Shaping an antibody interface against a bacterial GTP pyrophosphokinase

The starting design is an antibody Fv that sits against helices and adjoining loops of a bacterial GTP pyrophosphokinase, (p)ppGpp synthetase II. All structures and binding outcomes here are computed predictions rather than measurements.

Target sequence: MYLFDSLKEVATQYLPESQIEALRQAYLIARDAHEGQTRSSGEPYIIHPIAVARILAEMRLDYETLMAALLHDVIEDTEVTKEDLDSRFGSTVAELVDGVSKLDKLKFRDRKEAQAENFRKMIMPWPMISA

Starting design: VH: EVQLVESGGGLVQPGGSLRLSCAASGYFVKTLDIHWVRQAPGKGLEWVGMISLRNGKTRFNPNFKDRFTISADTSKNTAYLQMNSLRAEDTAVYYCATDDLIIGILDYWGQGTLVTVSS VL: DIQMTQSPSSLSASVGDRVTITCKSSQSITGSKTGKNRLAWYQQKPGKAPKLLIYWALNLESGVPSRFSGSGSGTDFTLTISSLQPEDFATYYCQQSYSDPWTFGQGTKVEIK

Predicted complex (target, then binder):
């Protein structure tokens, strides 16, 4: 089904079509990475990365940060390495995913708000001072 | 949609050299990893190696490392296979293809270009 | 290098027949983190590039008819066509992506009669 649509509806408010397509590609890869996985609540695991990405999109963060949110468990949960992500999505996405993985070893990883906060903490300087 | 078009095949004498091109077009071609796969007439498929169109990093089948190199021109979204010291057993159709990152498949393929090594 | 051995090299069959092709790897190709078998099956018709049928040994690619199925794990894998159709006469390859170099089986040619 169109689980991506919940992210797209927020992201299209401020991102161009080309970046929405980049998000869609990251979503498809993340969905494949989590095929057959469920959270302890029984819902498909892909719902979690989408929820994290949507929180960040509500904050108007850049598309690379949103892609990293979609992909944030890929290094931990698949045979894909940081170097593979660098090759496919570039060093910004790869560094963000790797960095969040390391922060998630702290105790808050089941909460989407905590994971969105981990991404915010990694963005330096803070992505935008509102005009 | 991704499209891949190989070119540069042809007839070459043993000991010669040839450079094949794989031109990529479509959405997000700059994030592609391009693989080279060859198939000798009436034979199976053999993986040659791959290159990232994003950063130029390669992975190679060691059997080809000494005579073949893979490179890319990211401004043209094109990968190259440089083949040197060609032998009759290098006669094959050469395909380029893209991979799916997670699954480990080759999901988009070009039409192939024929290389014939003959006196 | 991981060797992939297909059996048989060729077979003759009629429309409606059940066809079974085997592929054996020289070592396990099961991903240690995911438990997925890193095996794909491709169909190739003369003059055309290969087309994906099955991934992770068991999973049917979108748009591929349900008469195709995959089974097996570890080192022993099978492609089955439950009721052969005219468009299924082709050569079939297995492929591993567990380690570099990626390797293919030698192919199985499925012919009429």
């Amino acid at each position: 089904m169109y689980l991506f649509d919940s992210l797209k509806e927020v992201a299209t408010q401020y991102l161009p079509e080309s970046q929405i397509e980049a998000l869609r590609q990251a979503y498809l890869i993340a969905r494949d990475a989590h095929e057959g996985q469920t959270r302890s609540s029984g819902e498909p695991y892909i719902i979690h990365p989408i929820a994290v990405a949507r929180i960040l999109a509500e904050m108007r963060l850049d598309y690379e940060t949103l892609m990293a949110a979609l992909l944030h468990d890929v290094i931990e949960d698949t045979e894909v390495t940081k170097e593979d992500l660098d090759s496919r999505f570039g060093s910004t996405v790869a560094e963000l995913v790797d960095g969040v993985s390391k922060l998630d070893k702290l105790k808050f990883r089941d909460r989407k708000e905590a994971q969105a906060e981990n991404f915010r903490k990694m963005i330096m300087p803070w992505p935008m001072i509102s005009a | 949609e991704v499209q891949l078009v190989e070119s540069g095949g042809g007839l070459v004498q043993p000991g010669g050299s040839l450079r094949l091109s794989c031109a990529a077009s479509g959405y997000f071609v700059k994030t592609l990893d391009i693989h080279w796969v060859r198939q000798a007439p009436g034979k199976g498929l053999e993986w040659v190696g791959m290159i990232s169109l994003r950063n130029g990093k390669t992975r190679f089948n060691p059997n080809f490392k000494d005579r073949f190199t893979i490179s890319a021109d990211t401004s043209k979204n094109t990968a190259y296979l440089q083949m040197n010291s060609l032998r009759a057993e290098d006669t094959a159709v050469y395909y380029c293809a893209t991979d799916d990152l997670i699954i480990g498949i080759l999901d988009y393929w070009g039409q192939g270009t024929l290389v014939t090594v003959s006196s | 290098d991981i060797q992939m051995t297909q059996s048989p090299s060729s077979l003759s069959a009629s429309v409606g027949d059940r066809v079974t092709i085997t592929c054996k790897s020289s070592q396990s190709i099961t991903g240690s983190k995911t438990g997925k078998n890193r095996l794909a099956w491709y169909q190739q018709k003369p003059g055309k590039a290969p087309k994906l049928l099955i991934y992770w040994a068991l999973n049917l690619e979108s748009g591929v008819p349900s008469r195709f199925s995959g089974s097996g794990s570890g080192t022993d894998f099978t492609l089955t066509i439950s009721s052969l159709q005219p468009e299924d006469f082709a050569t079939y390859y297995c492929q591993q992506s567990y380690s570099d170099p990626w390797t293919f089986g030698q192919g199985t040619k499925v012919e009429i009669k």

The prefixes H: and L: mark the binder's heavy and light chains, and unprefixed residues belong to the target. Numbering runs sequentially along each chain instead of following an antibody convention.

The heavy chain surrounds Arg88, with H:Asp33 and H:Asp99 forming salt bridges to it. H:Leu101 and H:Ile102 rest against Ile29 and its neighbors, while the light chain's CDR-L1 loop hydrogen-bonds to Glu79. Each trial makes one substitution in the working design, the best so far.

Trial 1 makes L:W56H in CDR-L2, and under this variant interaction with the target is predicted to be disfavored. Tryptophan only grazes Asp32 and Glu35, and the histidine cannot be placed reliably. The larger ring may provide useful cover, but the contacts do not establish a cause. Tryptophan stays.

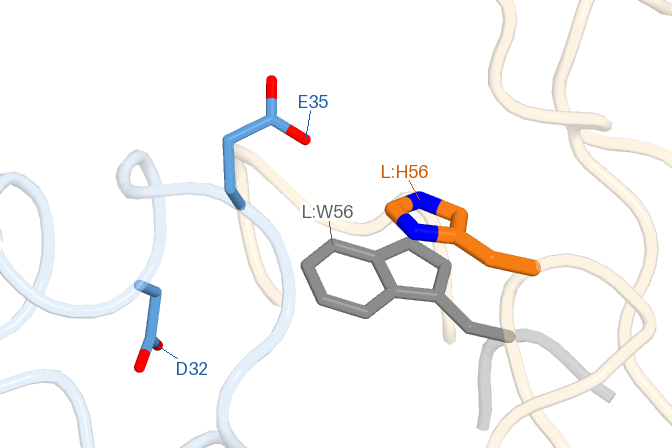
L:W56H is shown near Asp32 and Glu35, with the old side chain gray, the new one orange and target residues blue. In every panel, a dashed line is a polar contact in that particular model; the text counts only contacts that most of the models share.

For trial 2, H:I103R in CDR-H3, the takeaway is that predicted binding improves. Both side chains make only slight contact with Asp32, although H:Leu101 now also meets Asp84. A positive charge plausibly suits this acidic neighborhood better than a hydrocarbon does, even without a direct salt bridge. The substitution enters the working design.

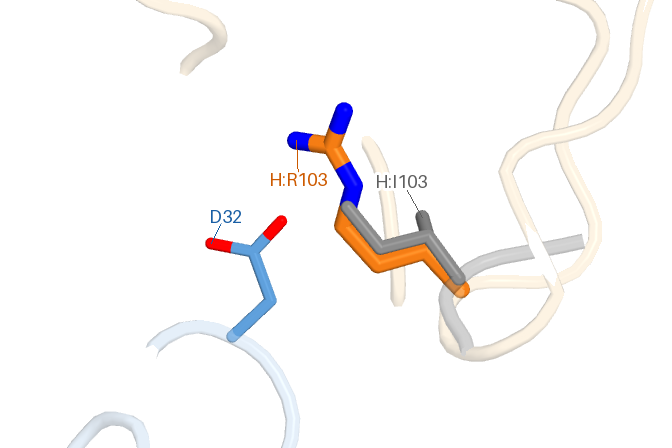
H:I103R is shown beside Asp32.

In trial 3, the framework substitution L:Y55F has a roughly neutral influence on modelled binding. Removing the hydroxyl removes a hydrogen bond to Glu35, and the ring now scarcely reaches that residue. Elsewhere, L:Lys33 gains a hydrogen bond to the target backbone and H:Ser52 loses one. The hydroxyl appears dispensable, but with no gain the working design keeps tyrosine.

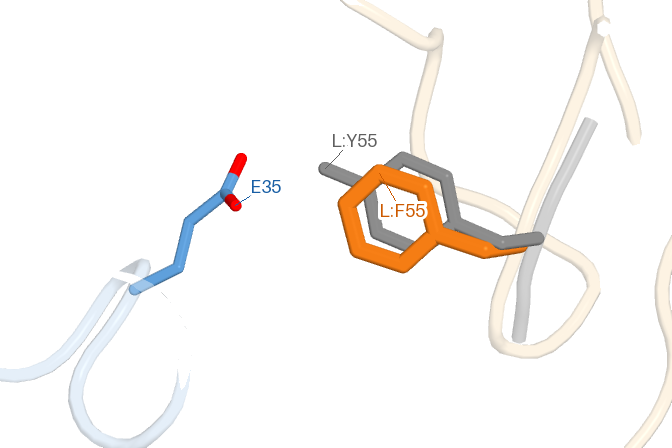
L:Y55F is shown beside Glu35.

The short version for trial 4, H:L101F in CDR-H3, is that little change in binding is expected. Leucine lies against Ile29, Val80, Asp84 and Arg88, and phenylalanine extends that coverage to Leu85 and Phe89. Meanwhile, H:Ser52 loses a hydrogen bond to Ser87 and L:Lys33 rearranges its contacts. The patch seems to accept either hydrophobic side chain without rewarding extra bulk, and leucine remains.

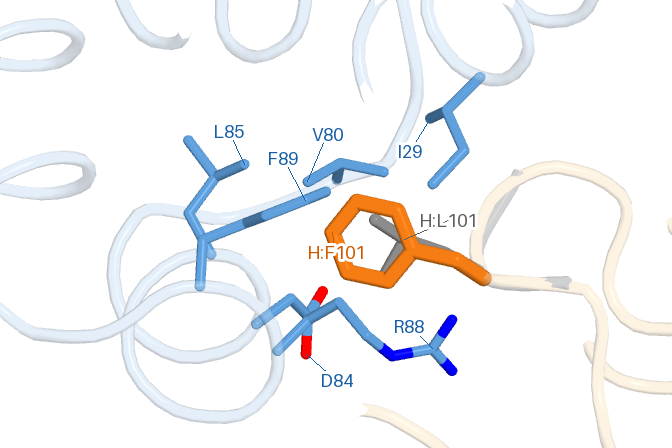
H:L101F is shown among Ile29, Val80, Asp84, Leu85, Arg88 and Phe89.

In trial 5, H:R54P in CDR-H2 is predicted to be detrimental relative to the working design. Arginine rests on Phe89 and Gly90, whereas proline merely brushes Arg88, and nearby H:Ser52 loses a hydrogen bond to Ser87. Proline's short reach and constrained backbone could both contribute. Arginine is retained.

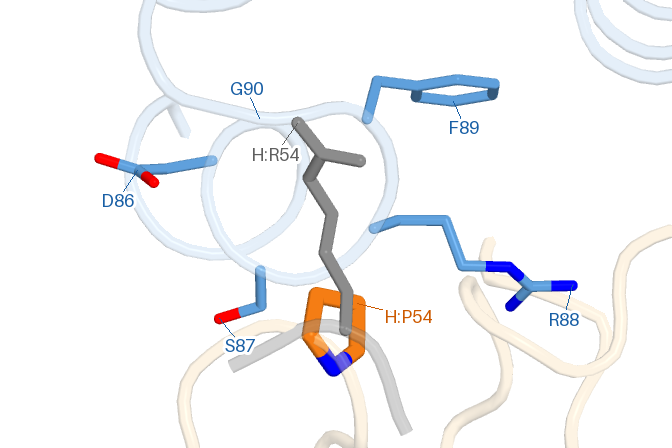
H:R54P is shown with the target segment from Asp86 to Gly90.

Applied to the working design in trial 6, the framework substitution L:Y55N is computed to be about neutral for binding. Asparagine gives up tyrosine's hydrogen bond and most of its contact with Glu35, while H:Arg103 gains salt bridges to Asp32 and Glu35. These may compensate, though the phenylalanine result suggests that the position is simply tolerant. Tyrosine again stays.

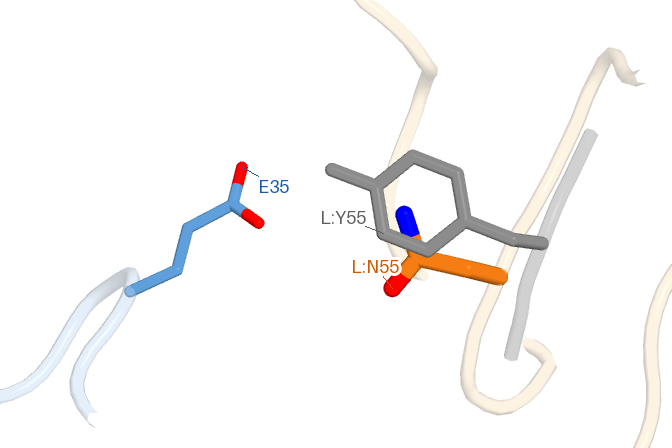
L:Y55N is shown beside Glu35.

Under the H:K57R variant of trial 7, in CDR-H2, interaction with the target is predicted to be favored. Lysine has no consistent target partner. Arginine lies against Glu83, hydrogen-bonds to its backbone and forms a salt bridge with Asp84. Since the charge is unchanged, the gain probably comes from the reach and broad hydrogen-bonding edge of the guanidinium group. It joins H:I103R in the working design.

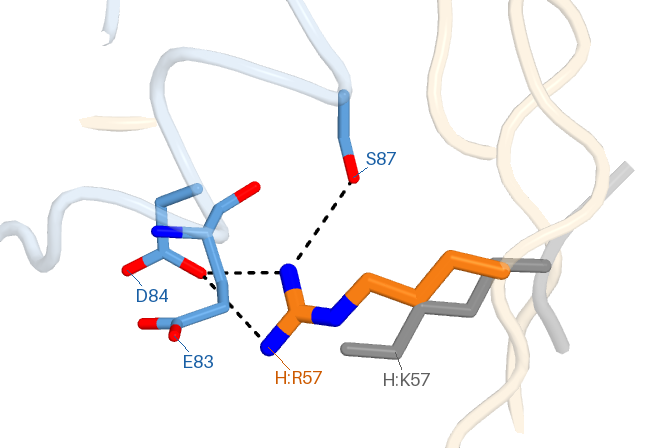
H:K57R is shown with Glu83, Asp84 and Ser87.

For trial 8, H:S52E in CDR-H2, the takeaway is that predicted binding deteriorates sharply. Serine sits against Ser87 and hydrogen-bonds to its backbone. Glutamate still bonds to Ser87 but loses the backbone interaction, while H:Arg54 loses its packing against Ser87 and Gly90, as does H:Thr31 against Arg88. A longer, charged side chain may crowd this close approach. Serine is kept.

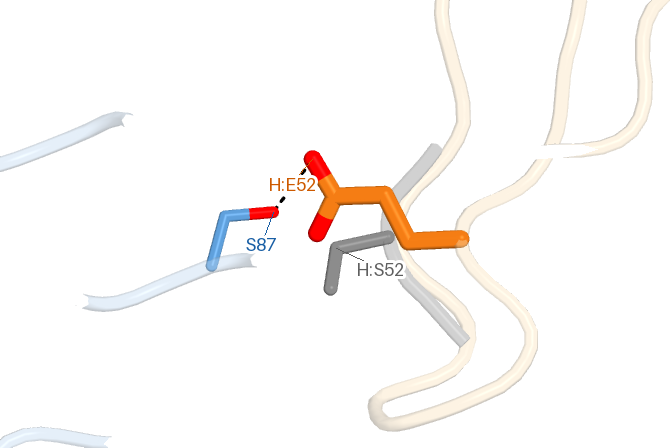
H:S52E is shown beside Ser87.

In trial 9, H:F28Y within CDR-H1 has an essentially neutral influence on modelled binding. Both rings lie along Glu21, Ala22 and Gln25 on a target helix. The shared aromatic surface seems to do the work, with no new hydrogen bond from the hydroxyl. Phenylalanine remains.

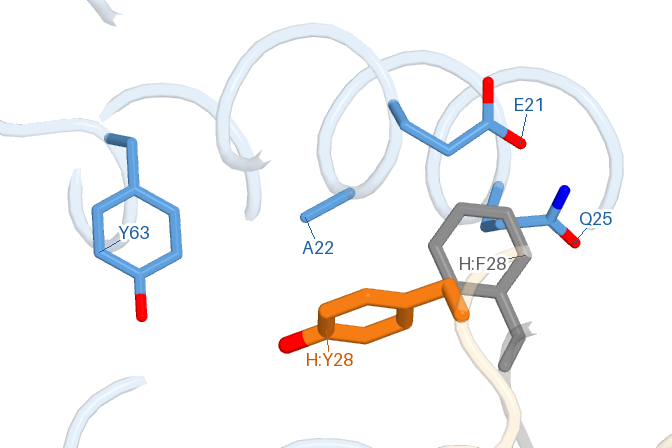
H:F28Y is shown with Glu21, Ala22, Gln25 and Tyr63.

In short, trial 10, L:T34E in CDR-L1, is expected to leave binding about the same. Threonine contacts Thr78 and hydrogen-bonds to Glu79 through both backbone and side chain. Glutamate keeps the backbone bond and contact with Glu79, but brings like charges together. The surviving backbone bond may explain why this is tolerated. Threonine stays.

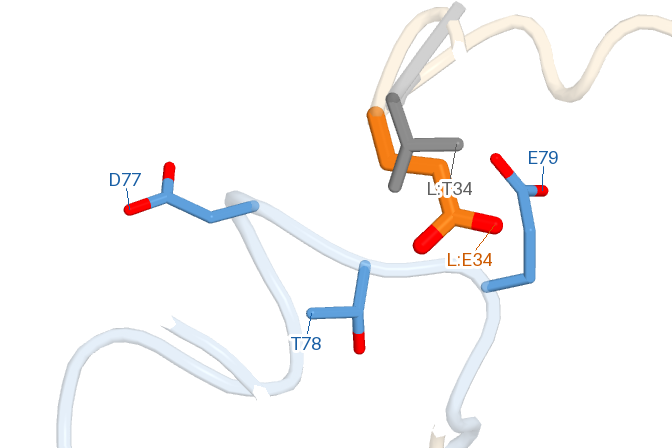
L:T34E is shown with Asp77, Thr78 and Glu79.

In trial 11, L:K33H in CDR-L1 is predicted to be detrimental to binding. Histidine preserves lysine's hydrogen bonds to the Ile75 backbone and Glu79, adds one to the Glu76 backbone, and rests on Glu76 instead of Thr78. Histidine is mostly uncharged, however, so losing a positive charge beside this acidic stretch may outweigh the added bond. Lysine is retained.

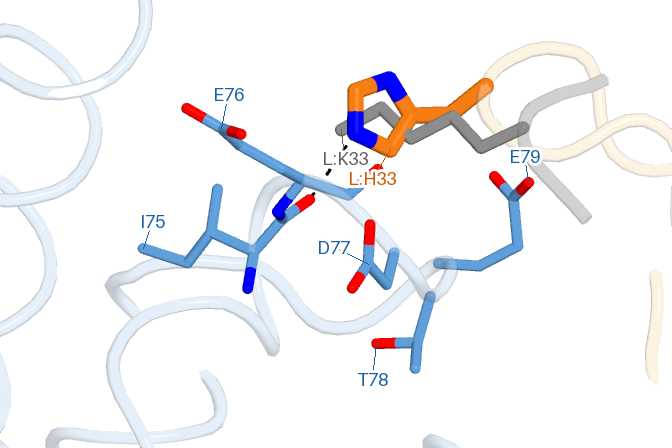
L:K33H is shown with the target segment from Ile75 to Glu79.

Applied to the working design in trial 12, H:R54Y in CDR-H2 disfavors predicted binding. Arginine covers Ser87, Phe89 and Gly90, while tyrosine meets Arg88 and Phe89. The binder also shifts: H:Phe28 leaves Glu21, Ala22 and Gln25 as neighboring residues engage Arg24 and Leu28. Together with the proline result, this suggests that arginine's flexible length helps seat the binder, and it stays.

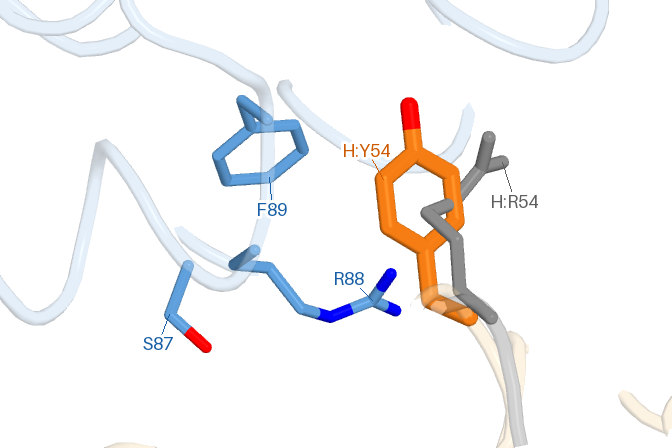
H:R54Y is shown with Ser87, Arg88 and Phe89, with the old binder laid onto the new pose.

Under the H:N55H variant of trial 13, also in CDR-H2, interaction is predicted to be strongly disfavored. Asparagine only skims Asp86 and Ser87. Histidine contacts Ser87 and Gly90 and hydrogen-bonds to the Gly90 backbone, while H:Arg54 loses contact with Ser87. The ring may intrude on its neighbor, but the contacts do not explain so large a decline. Asparagine is kept.

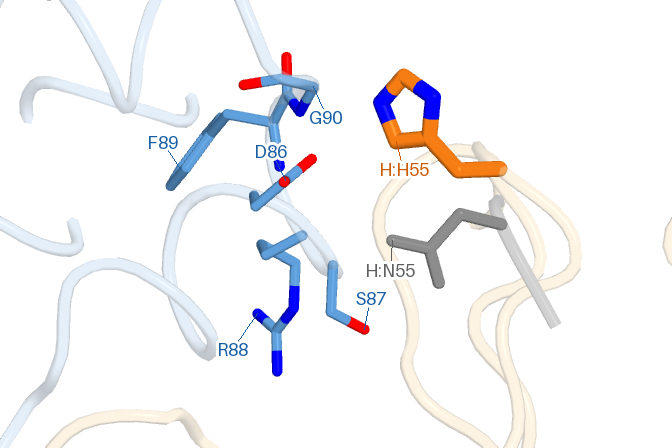
H:N55H is shown with the target segment from Asp86 to Gly90.

For trial 14, H:D100N in CDR-H3, the takeaway is that predicted binding improves. Aspartate holds a negative charge close to Asp32, whereas the similarly sized, neutral asparagine hydrogen-bonds to it. H:Arg103 also gains salt bridges to Asp32 and Glu35. Those bridges appear in trial 6 without a net gain, so replacing repulsion with a hydrogen bond probably matters here. The substitution is carried forward.

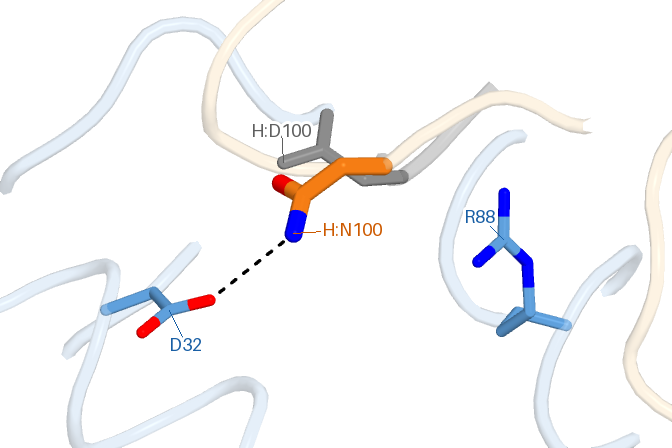
H:D100N is shown with Asp32 and Arg88.

In trial 15, H:T31S within CDR-H1 has a roughly neutral influence on modelled binding. Threonine leans against Arg88 and bonds to it through its own backbone, while the smaller serine hardly reaches it. New contacts from H:Arg54 to Arg88 and from H:Arg57 to Ser87 may offset the loss. Threonine remains.

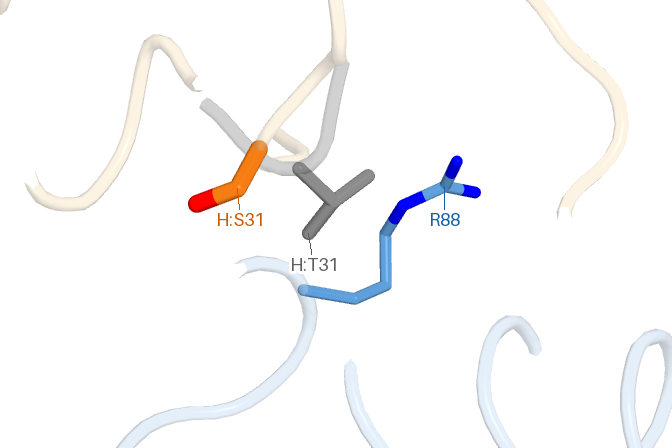
H:T31S is shown beside Arg88.

The best design overall combines H:I103R, H:K57R and H:D100N. It is predicted to bind far better than the starting design, with moderate confidence in the modelled interface.

Final design: VH: EVQLVESGGGLVQPGGSLRLSCAASGYFVKTLDIHWVRQAPGKGLEWVGMISLRNGRTRFNPNFKDRFTISADTSKNTAYLQMNSLRAEDTAVYYCATDNLIRGILDYWGQGTLVTVSS VL: DIQMTQSPSSLSASVGDRVTITCKSSQSITGSKTGKNRLAWYQQKPGKAPKLLIYWALNLESGVPSRFSGSGSGTDFTLTISSLQPEDFATYYCQQSYSDPWTFGQGTKVEIK

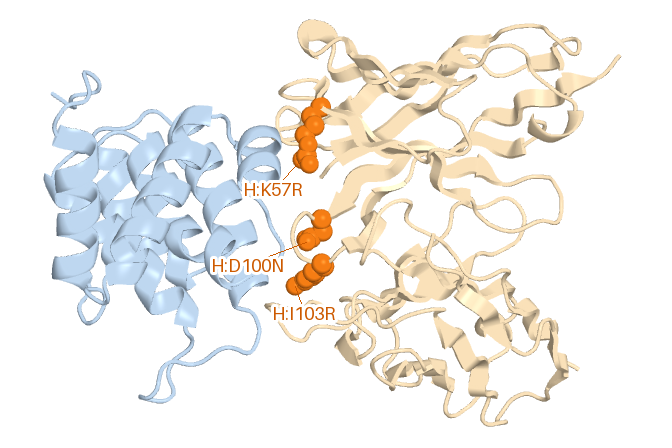
The whole final complex is shown with the target pale blue, the binder pale orange and side chains that differ from the start as orange spheres.

For this target, the predictions favor a binder that complements its acidic patches: arginine at H:57 for Glu83 and Asp84, arginine at H:103 for Asp32 and Glu35, a neutral amide at H:100, and lysine at L:33. These surround a core in which H:Asp33 and H:Asp99 pair with Arg88 and hydrophobic side chains at H:101 and H:102 cover Ile29, although within that core only H:101 is varied. The CDR-L1 backbone holds Glu79, and H:28, H:31, H:101, L:34 and L:55 tolerate the alternatives tried.

The predictions also favor keeping a small serine at H:52, a long, flexible arginine at H:54, asparagine at H:55 and tryptophan at L:56. They argue against a negative charge facing Asp32 and, most strongly, against glutamate at H:52 or histidine at H:55, where CDR-H2 runs close to Ser87.